# Minibinder mutations against prefoldin subunit 1

The target is prefoldin subunit 1 from Eucestoda.

Target sequence: MSEKGMDPDIQKAVIELKNKTTQANQQIGFLNAQINALNTQIRRSELVTEQVKELPDGTNTYSSVGRMFIQKSVSEIISDLADQRKECQHNVESLQAKLDYVNKGLQEAQQGLRDLISLKQQKM

Starting binder: SLNLSGRRQIVVLFRDPGGDIEPLNADSAEDDPDDPDYLIVIYTDADGRTRTRRIPKSEIDVIIEQ

Co-folded model of the target and the binder:
């Protein structure tokens, strides 16, 4: 009596869990890469802000916009960087929520299989 | 168009999400006359040699003239 000759309901649930796990791992990898890129953008924005805010107010500073350099005050550059960080953080929070949903779905599927096995063992 | 040179120090801050690329201290910076998407930067390396670097503007975040 091997587990490979198991109940058809359990066999189906094992196959479904295997497929769900494969898809979940791919999605988790993609989401983590996006989150890492956004967190890196946030860290760089913080570094640029620290470098620029030490400059005197009259410093000639230029921001790159497409093919042009636009003269902006130190204050404007800091404000723009802060807005950029807020948008990135919002996106990180959204992606983290999606990660939690994927992980929770996988955890629930795993528990569902354990419950099914337990139920079949208790009954005739 | 951008054309910076002279006695002031020019510092180029890159769009580097990893924070791994150090700022470039340059002697001059001007638009590439052949391609508006590039900046031509002249700088002095650690050995005192004059170098030229052609940089995509997409890689540049801020230029500081001090």
């Amino acid at each position: 009596m091997s587990e490979k000759g198991m109940d058809p309901d359990i066999q189906k649930a094992v196959i479904e869990l295997k497929n769900k796990t494969t898809q979940a791992n791919q999605q988790i990898g993609f989401l983590n890469a996006q989150i890492n890129a956004l967190n890196t953008q946030i860290r760089r924005s913080e570094l640029v802000t620290e470098q620029v805010k030490e400059l005197p107010d009259g410093t000639n500073t230029y921001s790159s916009v497409g093919r042009m350099f636009i003269q902006k005050s130190v204050s404007e550059i800091i404000s723009d960087l802060a807005d950029q960080r807020k948008e990135c953080q919002h996106n990180v929070e959204s992606l983290q929520a999606k990660l939690d949903y994927v992980n929770k779905g996988l955890q629930e599927a795993q528990q569902g299989l354990r419950d099914l096995i337990s139920l079949k063992q208790q009954k005739m | 168009s951008l054309n910076l040179s002279g006695r002031r120090q020019i510092v180029v801050l890159f769009r580097d999400p990893g924070g791994d690329i150090e700022p470039l201290n340059a002697d001059s910076a001007e638009d590439d006359p052949d391609d508006p998407d590039y900046l031509i930067v002249i700088y002095t390396d650690a050995d005192g040699r004059t170098r030229t670097r052609r940089i995509p503007k997409s890689e540049i975040d801020v230029i500081i003239e001090q």

All structures and outcomes here come from computation, and none has been measured experimentally.

## Design 1

Q: Rate p.Gln66Trp for predicted binding: helps, hurts, or neutral?

A: Hurts, badly. The binder's last residue, Gln66, only grazes target Leu55, and with tryptophan there the binder cannot be reliably placed. So faint a contact does not explain the loss. The starting binder remains the incumbent.

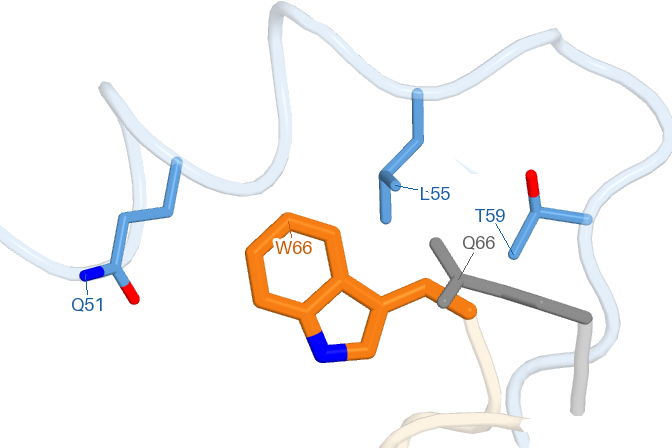
p.Gln66Trp near target Gln51, Leu55 and Thr59, with the old side chain gray, the new one orange and target residues blue. The close-ups each come from a single predicted structure, whose polar contacts are dashed; the text follows the consensus of the predictions, so the two can differ.

## Design 2

Q: Is p.Leu13Val predicted to improve or worsen binding?

A: Worsen it. Leu13, on the binder's first strand, rests against Gln51 in a target helix. Valine hardly reaches that residue, which suggests that side-chain length matters here. The incumbent stays.

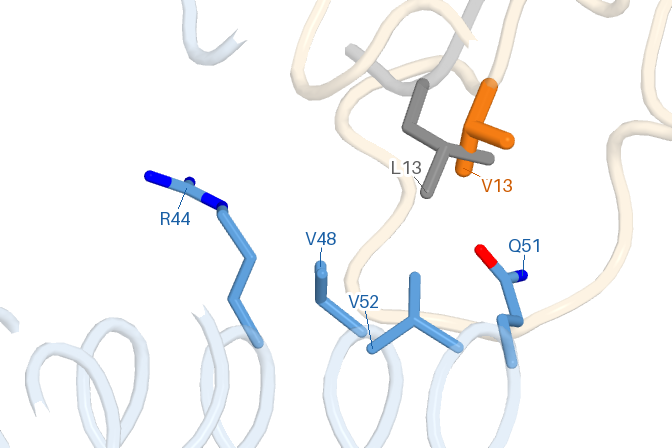
p.Leu13Val with target Arg44, Val48, Gln51 and Val52.

## Design 3

Q: In which direction does p.Glu65Arg push predicted binding?

A: Downward. Glu65, on the binder's last strand, pairs backbone to backbone with target Asn60 and also hydrogen-bonds to it through a side chain. Arginine leaves the binding mode uncertain, perhaps because it cannot accept hydrogen bonds as glutamate does. It is dropped.

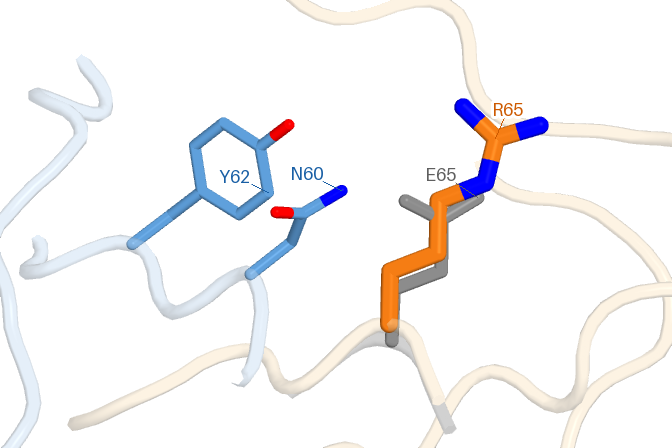
p.Glu65Arg with target Asn60 and Tyr62.

## Design 4

Q: Rate p.Pro17Glu with p.Glu65Ala: do they help predicted binding, hurt it, or neither?

A: They hurt severely, and no dependable complex emerges. The binder loses a loop proline that lay against target Thr40, along with the carboxylate beside target Asn60. Either loss could be responsible, and neither mutation is kept.

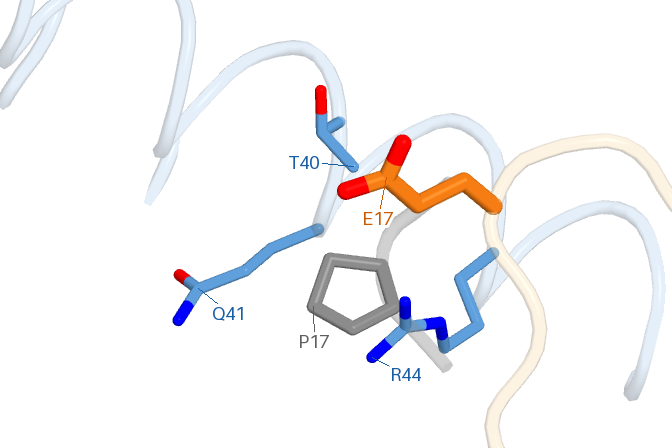
p.Pro17Glu with target Thr40, Gln41 and Arg44.

## Design 5

Q: Do p.Leu4Val, p.Phe14Tyr and p.Ile63His together improve or worsen predicted binding?

A: They worsen it greatly, leaving the binder's position unresolved. In the incumbent, Leu4 touches target Tyr62, Ile63 lies against target Tyr62 and Phe69, and Phe14 has no stable contact. A shorter Leu4 substitute and a polar histidine may cover these aromatic rings poorly, though the effects cannot be separated. The incumbent stays.

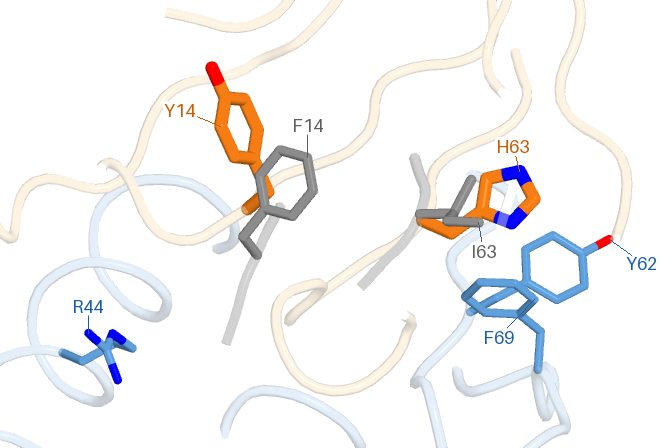
p.Ile63His and p.Phe14Tyr with target Arg44, Tyr62 and Phe69.

## Design 6

Q: Which way does p.Asp16Asn move predicted binding?

A: Upward. Binder Asp16 sits in a loop and just brushes target Arg44, while asparagine makes no lasting contact. The mutation removes a negative charge with little change in shape, but the contacts do not explain the gain. This design becomes the incumbent.

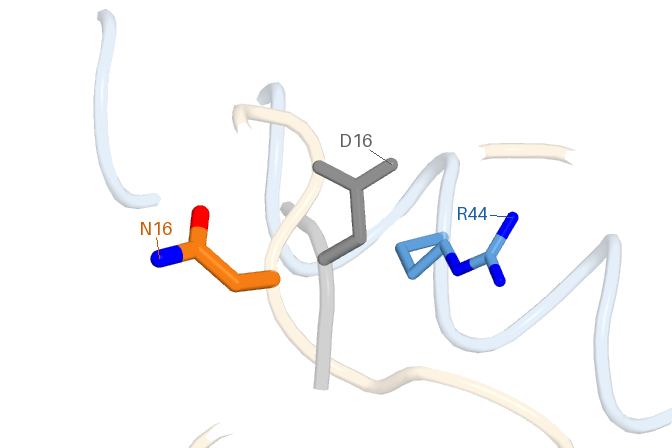
p.Asp16Asn with target Arg44.

## Design 7

Q: Rate p.Asp61Leu for predicted binding: helps, hurts, or neutral?

A: Neutral. Leucine, on the binder's last strand, gains contact with target Arg44 and Val48 but loses the backbone pairing of Asp61 with target Ser64. Binder Arg15 and Ile60 also lose hydrogen bonds to Ser64, and Arg15 now lies near the like-charged Arg44. Gains and losses seem to cancel, and the incumbent stays.

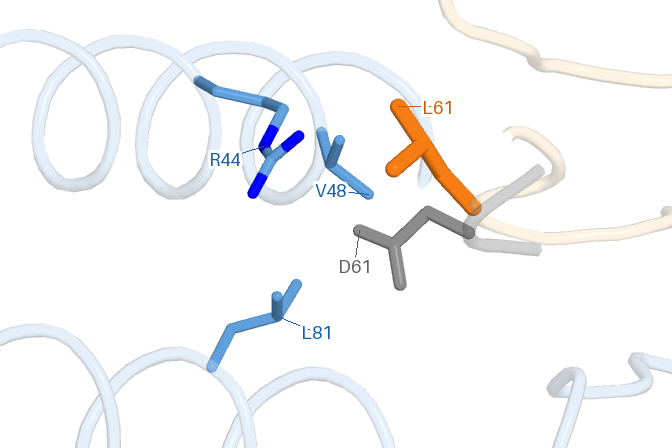
p.Asp61Leu with target Arg44, Val48 and Leu81.

## Design 8

Q: Are p.Leu13Asp and p.Lys57Leu together expected to improve or worsen binding?

A: Worsen it sharply, with no trustworthy placement of the binder. Aspartate puts a short, charged group where Leu13 met target Gln51. Leucine lacks the amine with which binder Lys57 can bond to the backbone of target Arg67. Either could matter, and both are discarded.

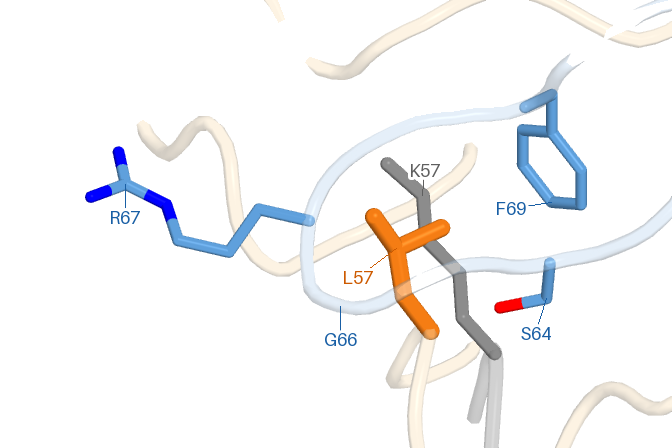
p.Lys57Leu with target Ser64, Gly66, Arg67 and Phe69.

## Design 9

Q: In which direction do p.Phe14Pro, p.Ile21Asp and p.Glu65Leu push predicted binding?

A: Steeply downward, and the complex becomes uncertain. Proline may distort the binder strand where Phe14 makes a backbone-mediated hydrogen bond with target Arg44, a residue that binder Ile21 only skims. Leucine at 65 has no polar group to offer target Asn60. The blame cannot be divided, and the incumbent stays.

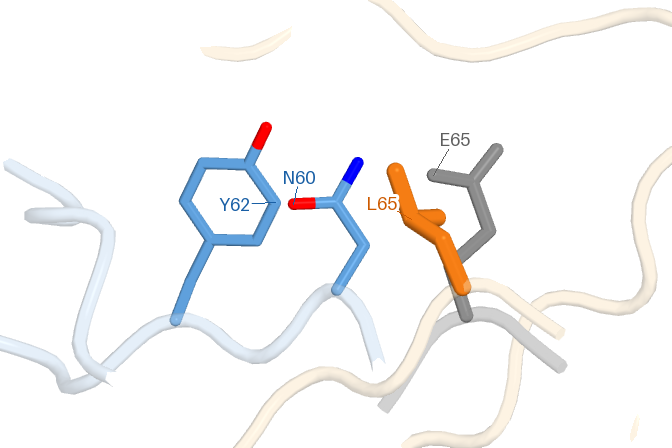
p.Glu65Leu with target Asn60 and Tyr62.

## Design 10

Q: Rate p.Leu13Asn, p.Ile21Tyr and p.Ile63Met as a set for predicted binding: helps, hurts, or neutral?

A: Hurts. The binder's new Tyr21 reaches target Arg44 and Leu47, but Asn13 loses target Gln51. Met63 keeps its backbone pairing and its contact with target Phe69, yet no longer lies against target Tyr62, and neither does binder Leu2. Some hydrogen bonds to target Ser64 also vanish. These losses apparently outweigh the gains, so the set is dropped.

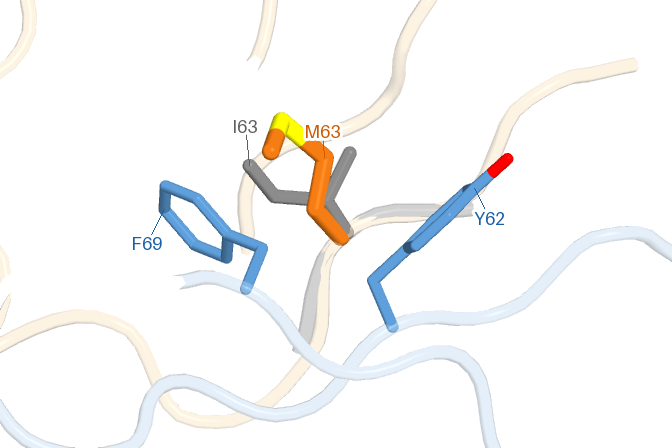
p.Ile63Met with target Tyr62 and Phe69.

## Design 11

Q: Do p.Leu2Phe and p.Asp61Ser together improve or worsen predicted binding?

A: They improve it. Binder Phe2 meets target Tyr62 and Phe69 as leucine did, now with an aromatic ring. Ser61 touches target Val48 and, unlike Leu61, preserves the backbone pairing with target Ser64. Binder Leu13 also reaches Val48, and Ile60 settles against Ser64. Neither mutation can be credited alone, and both enter the new incumbent.

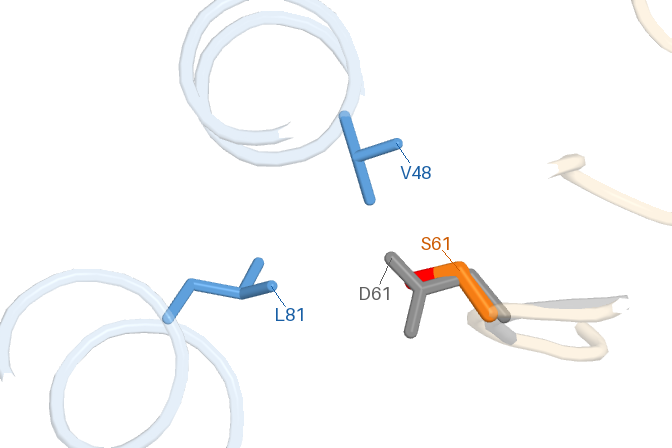
p.Asp61Ser with target Val48 and Leu81.

## Design 12

Q: Where does p.Lys57Gln take predicted binding?

A: Nowhere; it stays about level. Glutamine in this binder loop still leans on target Arg67 and Phe69, but gives up lysine's hydrogen bonds to Arg67 and Ser64. Binder Ser61 also loses its pairing with Ser64. Those bonds appear dispensable here, although the incumbent keeps lysine.

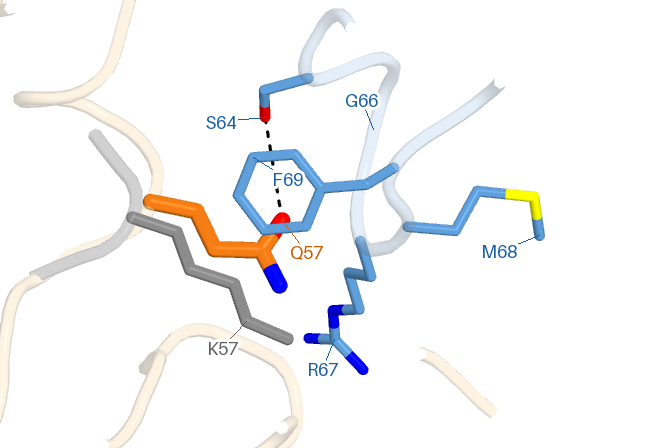
p.Lys57Gln with target Ser64, Gly66, Arg67, Met68 and Phe69.

## Design 13

Q: Rate p.Ile60Lys for predicted binding: helps, hurts, or neutral?

A: Hurts, heavily. Ile60, just before the binder's last strand, nestles against target Ser64 and Phe69. With lysine, no credible binding mode is found. The site probably needs isoleucine's compact, nonpolar shape, which a long, charged chain cannot supply. The incumbent stays.

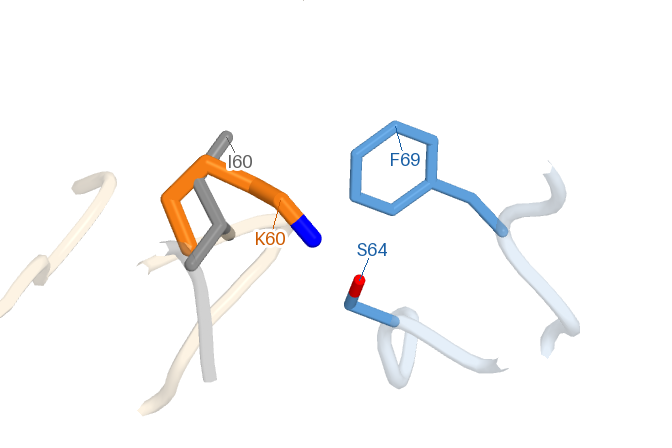
p.Ile60Lys with target Ser64 and Phe69, the variant laid onto the earlier design's pose.

## Design 14

Q: Are p.Leu4Tyr and p.Glu65Asp together predicted to improve or worsen binding?

A: Worsen it. Binder Tyr4 keeps the contact with target Tyr62 and adds a hydrogen bond. Asp65 retains backbone pairing with target Asn60 but loses the additional hydrogen bond, perhaps because it is shorter than glutamate. That is a plausible cause, though not an isolated one. Neither mutation is kept.

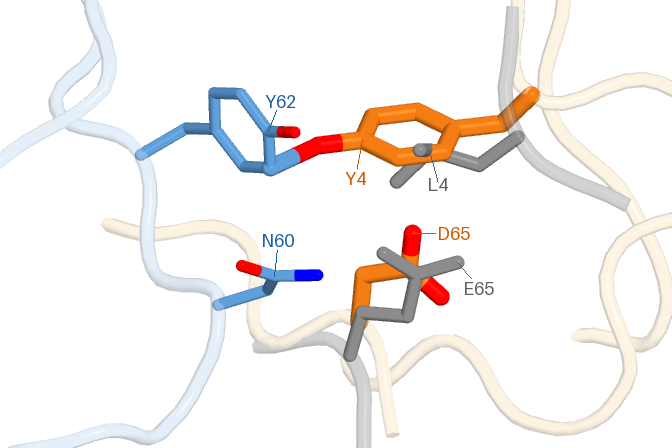
p.Glu65Asp and p.Leu4Tyr with target Asn60 and Tyr62.

## Design 15

Q: In which direction does p.Arg15Tyr push predicted binding?

A: Neither way. In this binder loop, tyrosine rests on target Arg44, which arginine scarcely met, and Ile21 gains target Leu47 and Val48. In exchange, binder Leu13, Asp37 and Ile60 slip from target Val48, Arg67 and Ser64, respectively. It looks like an even trade, and the incumbent stays.

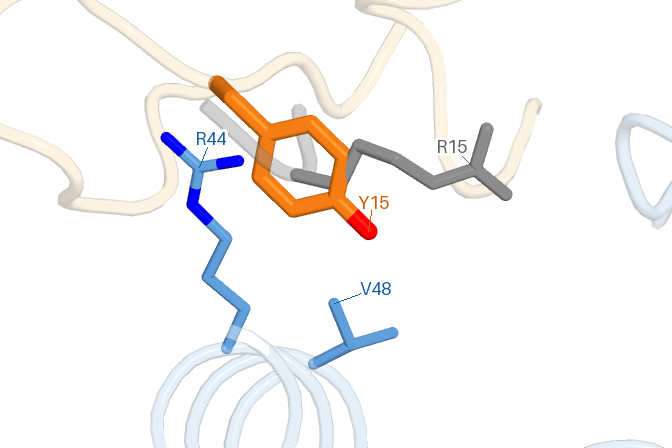
p.Arg15Tyr with target Arg44 and Val48, the old binder laid onto the new pose.

## Design 16

Q: Rate p.Arg8Asn with p.Arg15Leu for predicted binding: helps, hurts, or neutral?

A: Neutral. Binder Asn8 gives up a marginal contact with target Asn60. Leu15 lies against target Arg44 and brings the same gains and losses elsewhere as tyrosine did, so this shift evidently needs no aromatic ring. The incumbent is unchanged.

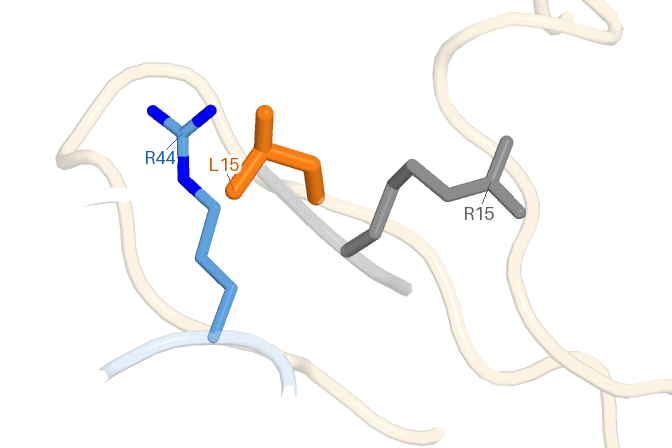
p.Arg15Leu with target Arg44, the old binder laid onto the new pose.

## Design 17

Q: Do p.Pro23Glu, p.Ile60Leu and p.Val62Gln together improve or worsen predicted binding?

A: They worsen it greatly. Binder Gln62 hydrogen-bonds to target Ser63 and touches Thr61 and Ile77, but loses valine's contact with Val48. Binder Leu60 keeps target Phe69 but loses Ser64, as does the backbone of binder Ser61. Binder Arg15 approaches the like-charged target Arg44, while position 23 stays peripheral. A poorer fit around the paired strands seems likely, and all are dropped.

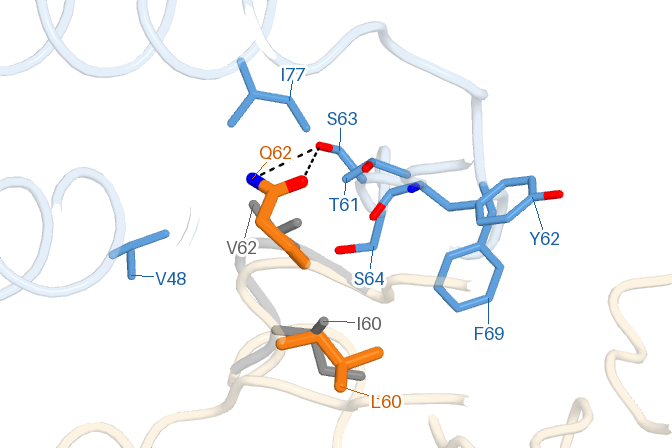
p.Val62Gln and p.Ile60Leu with target Val48, Thr61, Tyr62, Ser63, Ser64, Phe69 and Ile77.

## Design 18

Q: Which way do p.Asp20Pro, p.Asp27Leu and p.Glu59His move predicted binding?

A: Upward. Binder Asp20 was only at the fringe of target Arg44. Now the backbones of Pro20 and Gly19 hydrogen-bond to it, and binder Asn16 meets target Gln41. Proline may hold the loop in a suitable shape, but Leu27 and His59 could contribute despite having no stable target contact. All three enter the new incumbent.

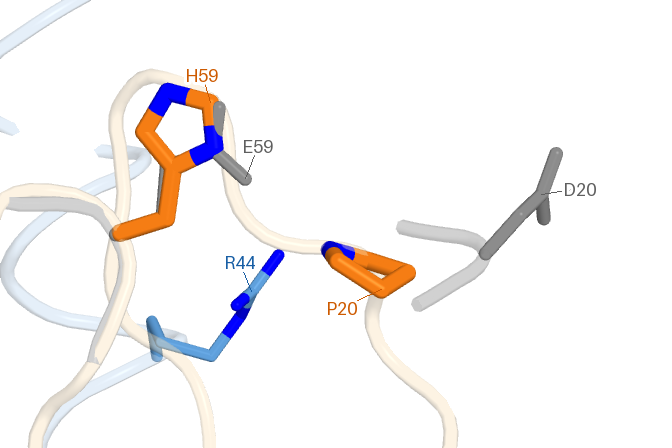
p.Asp20Pro and p.Glu59His with target Arg44, the old binder laid onto the new pose.

## Design 19

Q: Rate p.Phe2Pro, p.Arg15Pro and p.Glu65Pro as a set for predicted binding: helps, hurts, or neutral?

A: Hurts, drastically, and the binder has no reliable position. Pro2 removes the ring beside target Tyr62 and Phe69, and Pro15 constrains the loop near target Arg44. Pro65 has no backbone NH, which probably disrupts pairing with target Asn60. Their shares are unknown, and the incumbent stays.

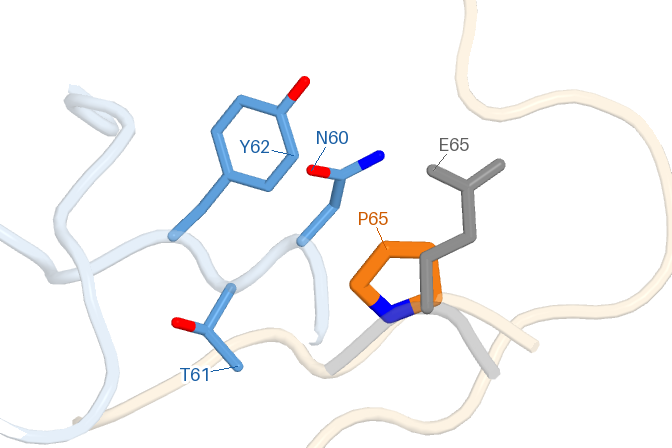
p.Glu65Pro with target Asn60, Thr61 and Tyr62.

## What the target wants

Design 18 is the best overall, with far better predicted binding than the start and a confidently modelled interface. It carries p.Leu2Phe, p.Asp16Asn, p.Asp20Pro, p.Asp27Leu, p.Glu59His and p.Asp61Ser.

Final binder: SFNLSGRRQIVVLFRNPGGPIEPLNALSAEDDPDDPDYLIVIYTDADGRTRTRRIPKSHISVIIEQ

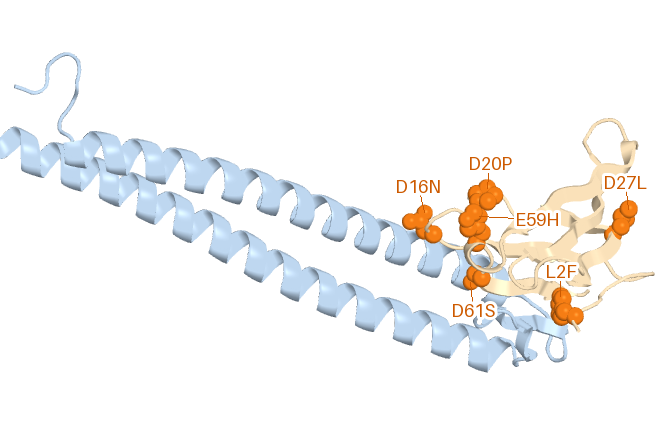
The final complex, with the target pale blue, the binder pale orange and side chains that differ from the start as orange spheres.

The predictions favor a binder strand whose residues 61, 63 and 65 pair with target Ser64, Tyr62 and Asn60. Small, neutral serine suits position 61, and no design that replaces Glu65 does as well. Nonpolar Val62 and Ile64 complete this strand, meeting target Ile77, Leu55 and Thr61.

They also favor hydrophobic cover for target Tyr62 and Phe69, supplied by binder Phe2, Leu4, Leu39, Ile60 and Ile63. Target Arg67 is met by a salt bridge from binder Asp37 and by Lys57, where glutamine is tolerated. Along the target helix, the preferred arrangement has binder Leu13 reaching Val48 and Gln51, and the backbone around Pro20 accepting hydrogen bonds from Arg44. Every improved design sheds acidic side chains, though charge is not established as the cause.

The predictions argue against shortening binder Leu13, putting lysine at 60 or tryptophan at 66, and, less directly, placing polar groups at 62 or 63 or proline in the pairing strand.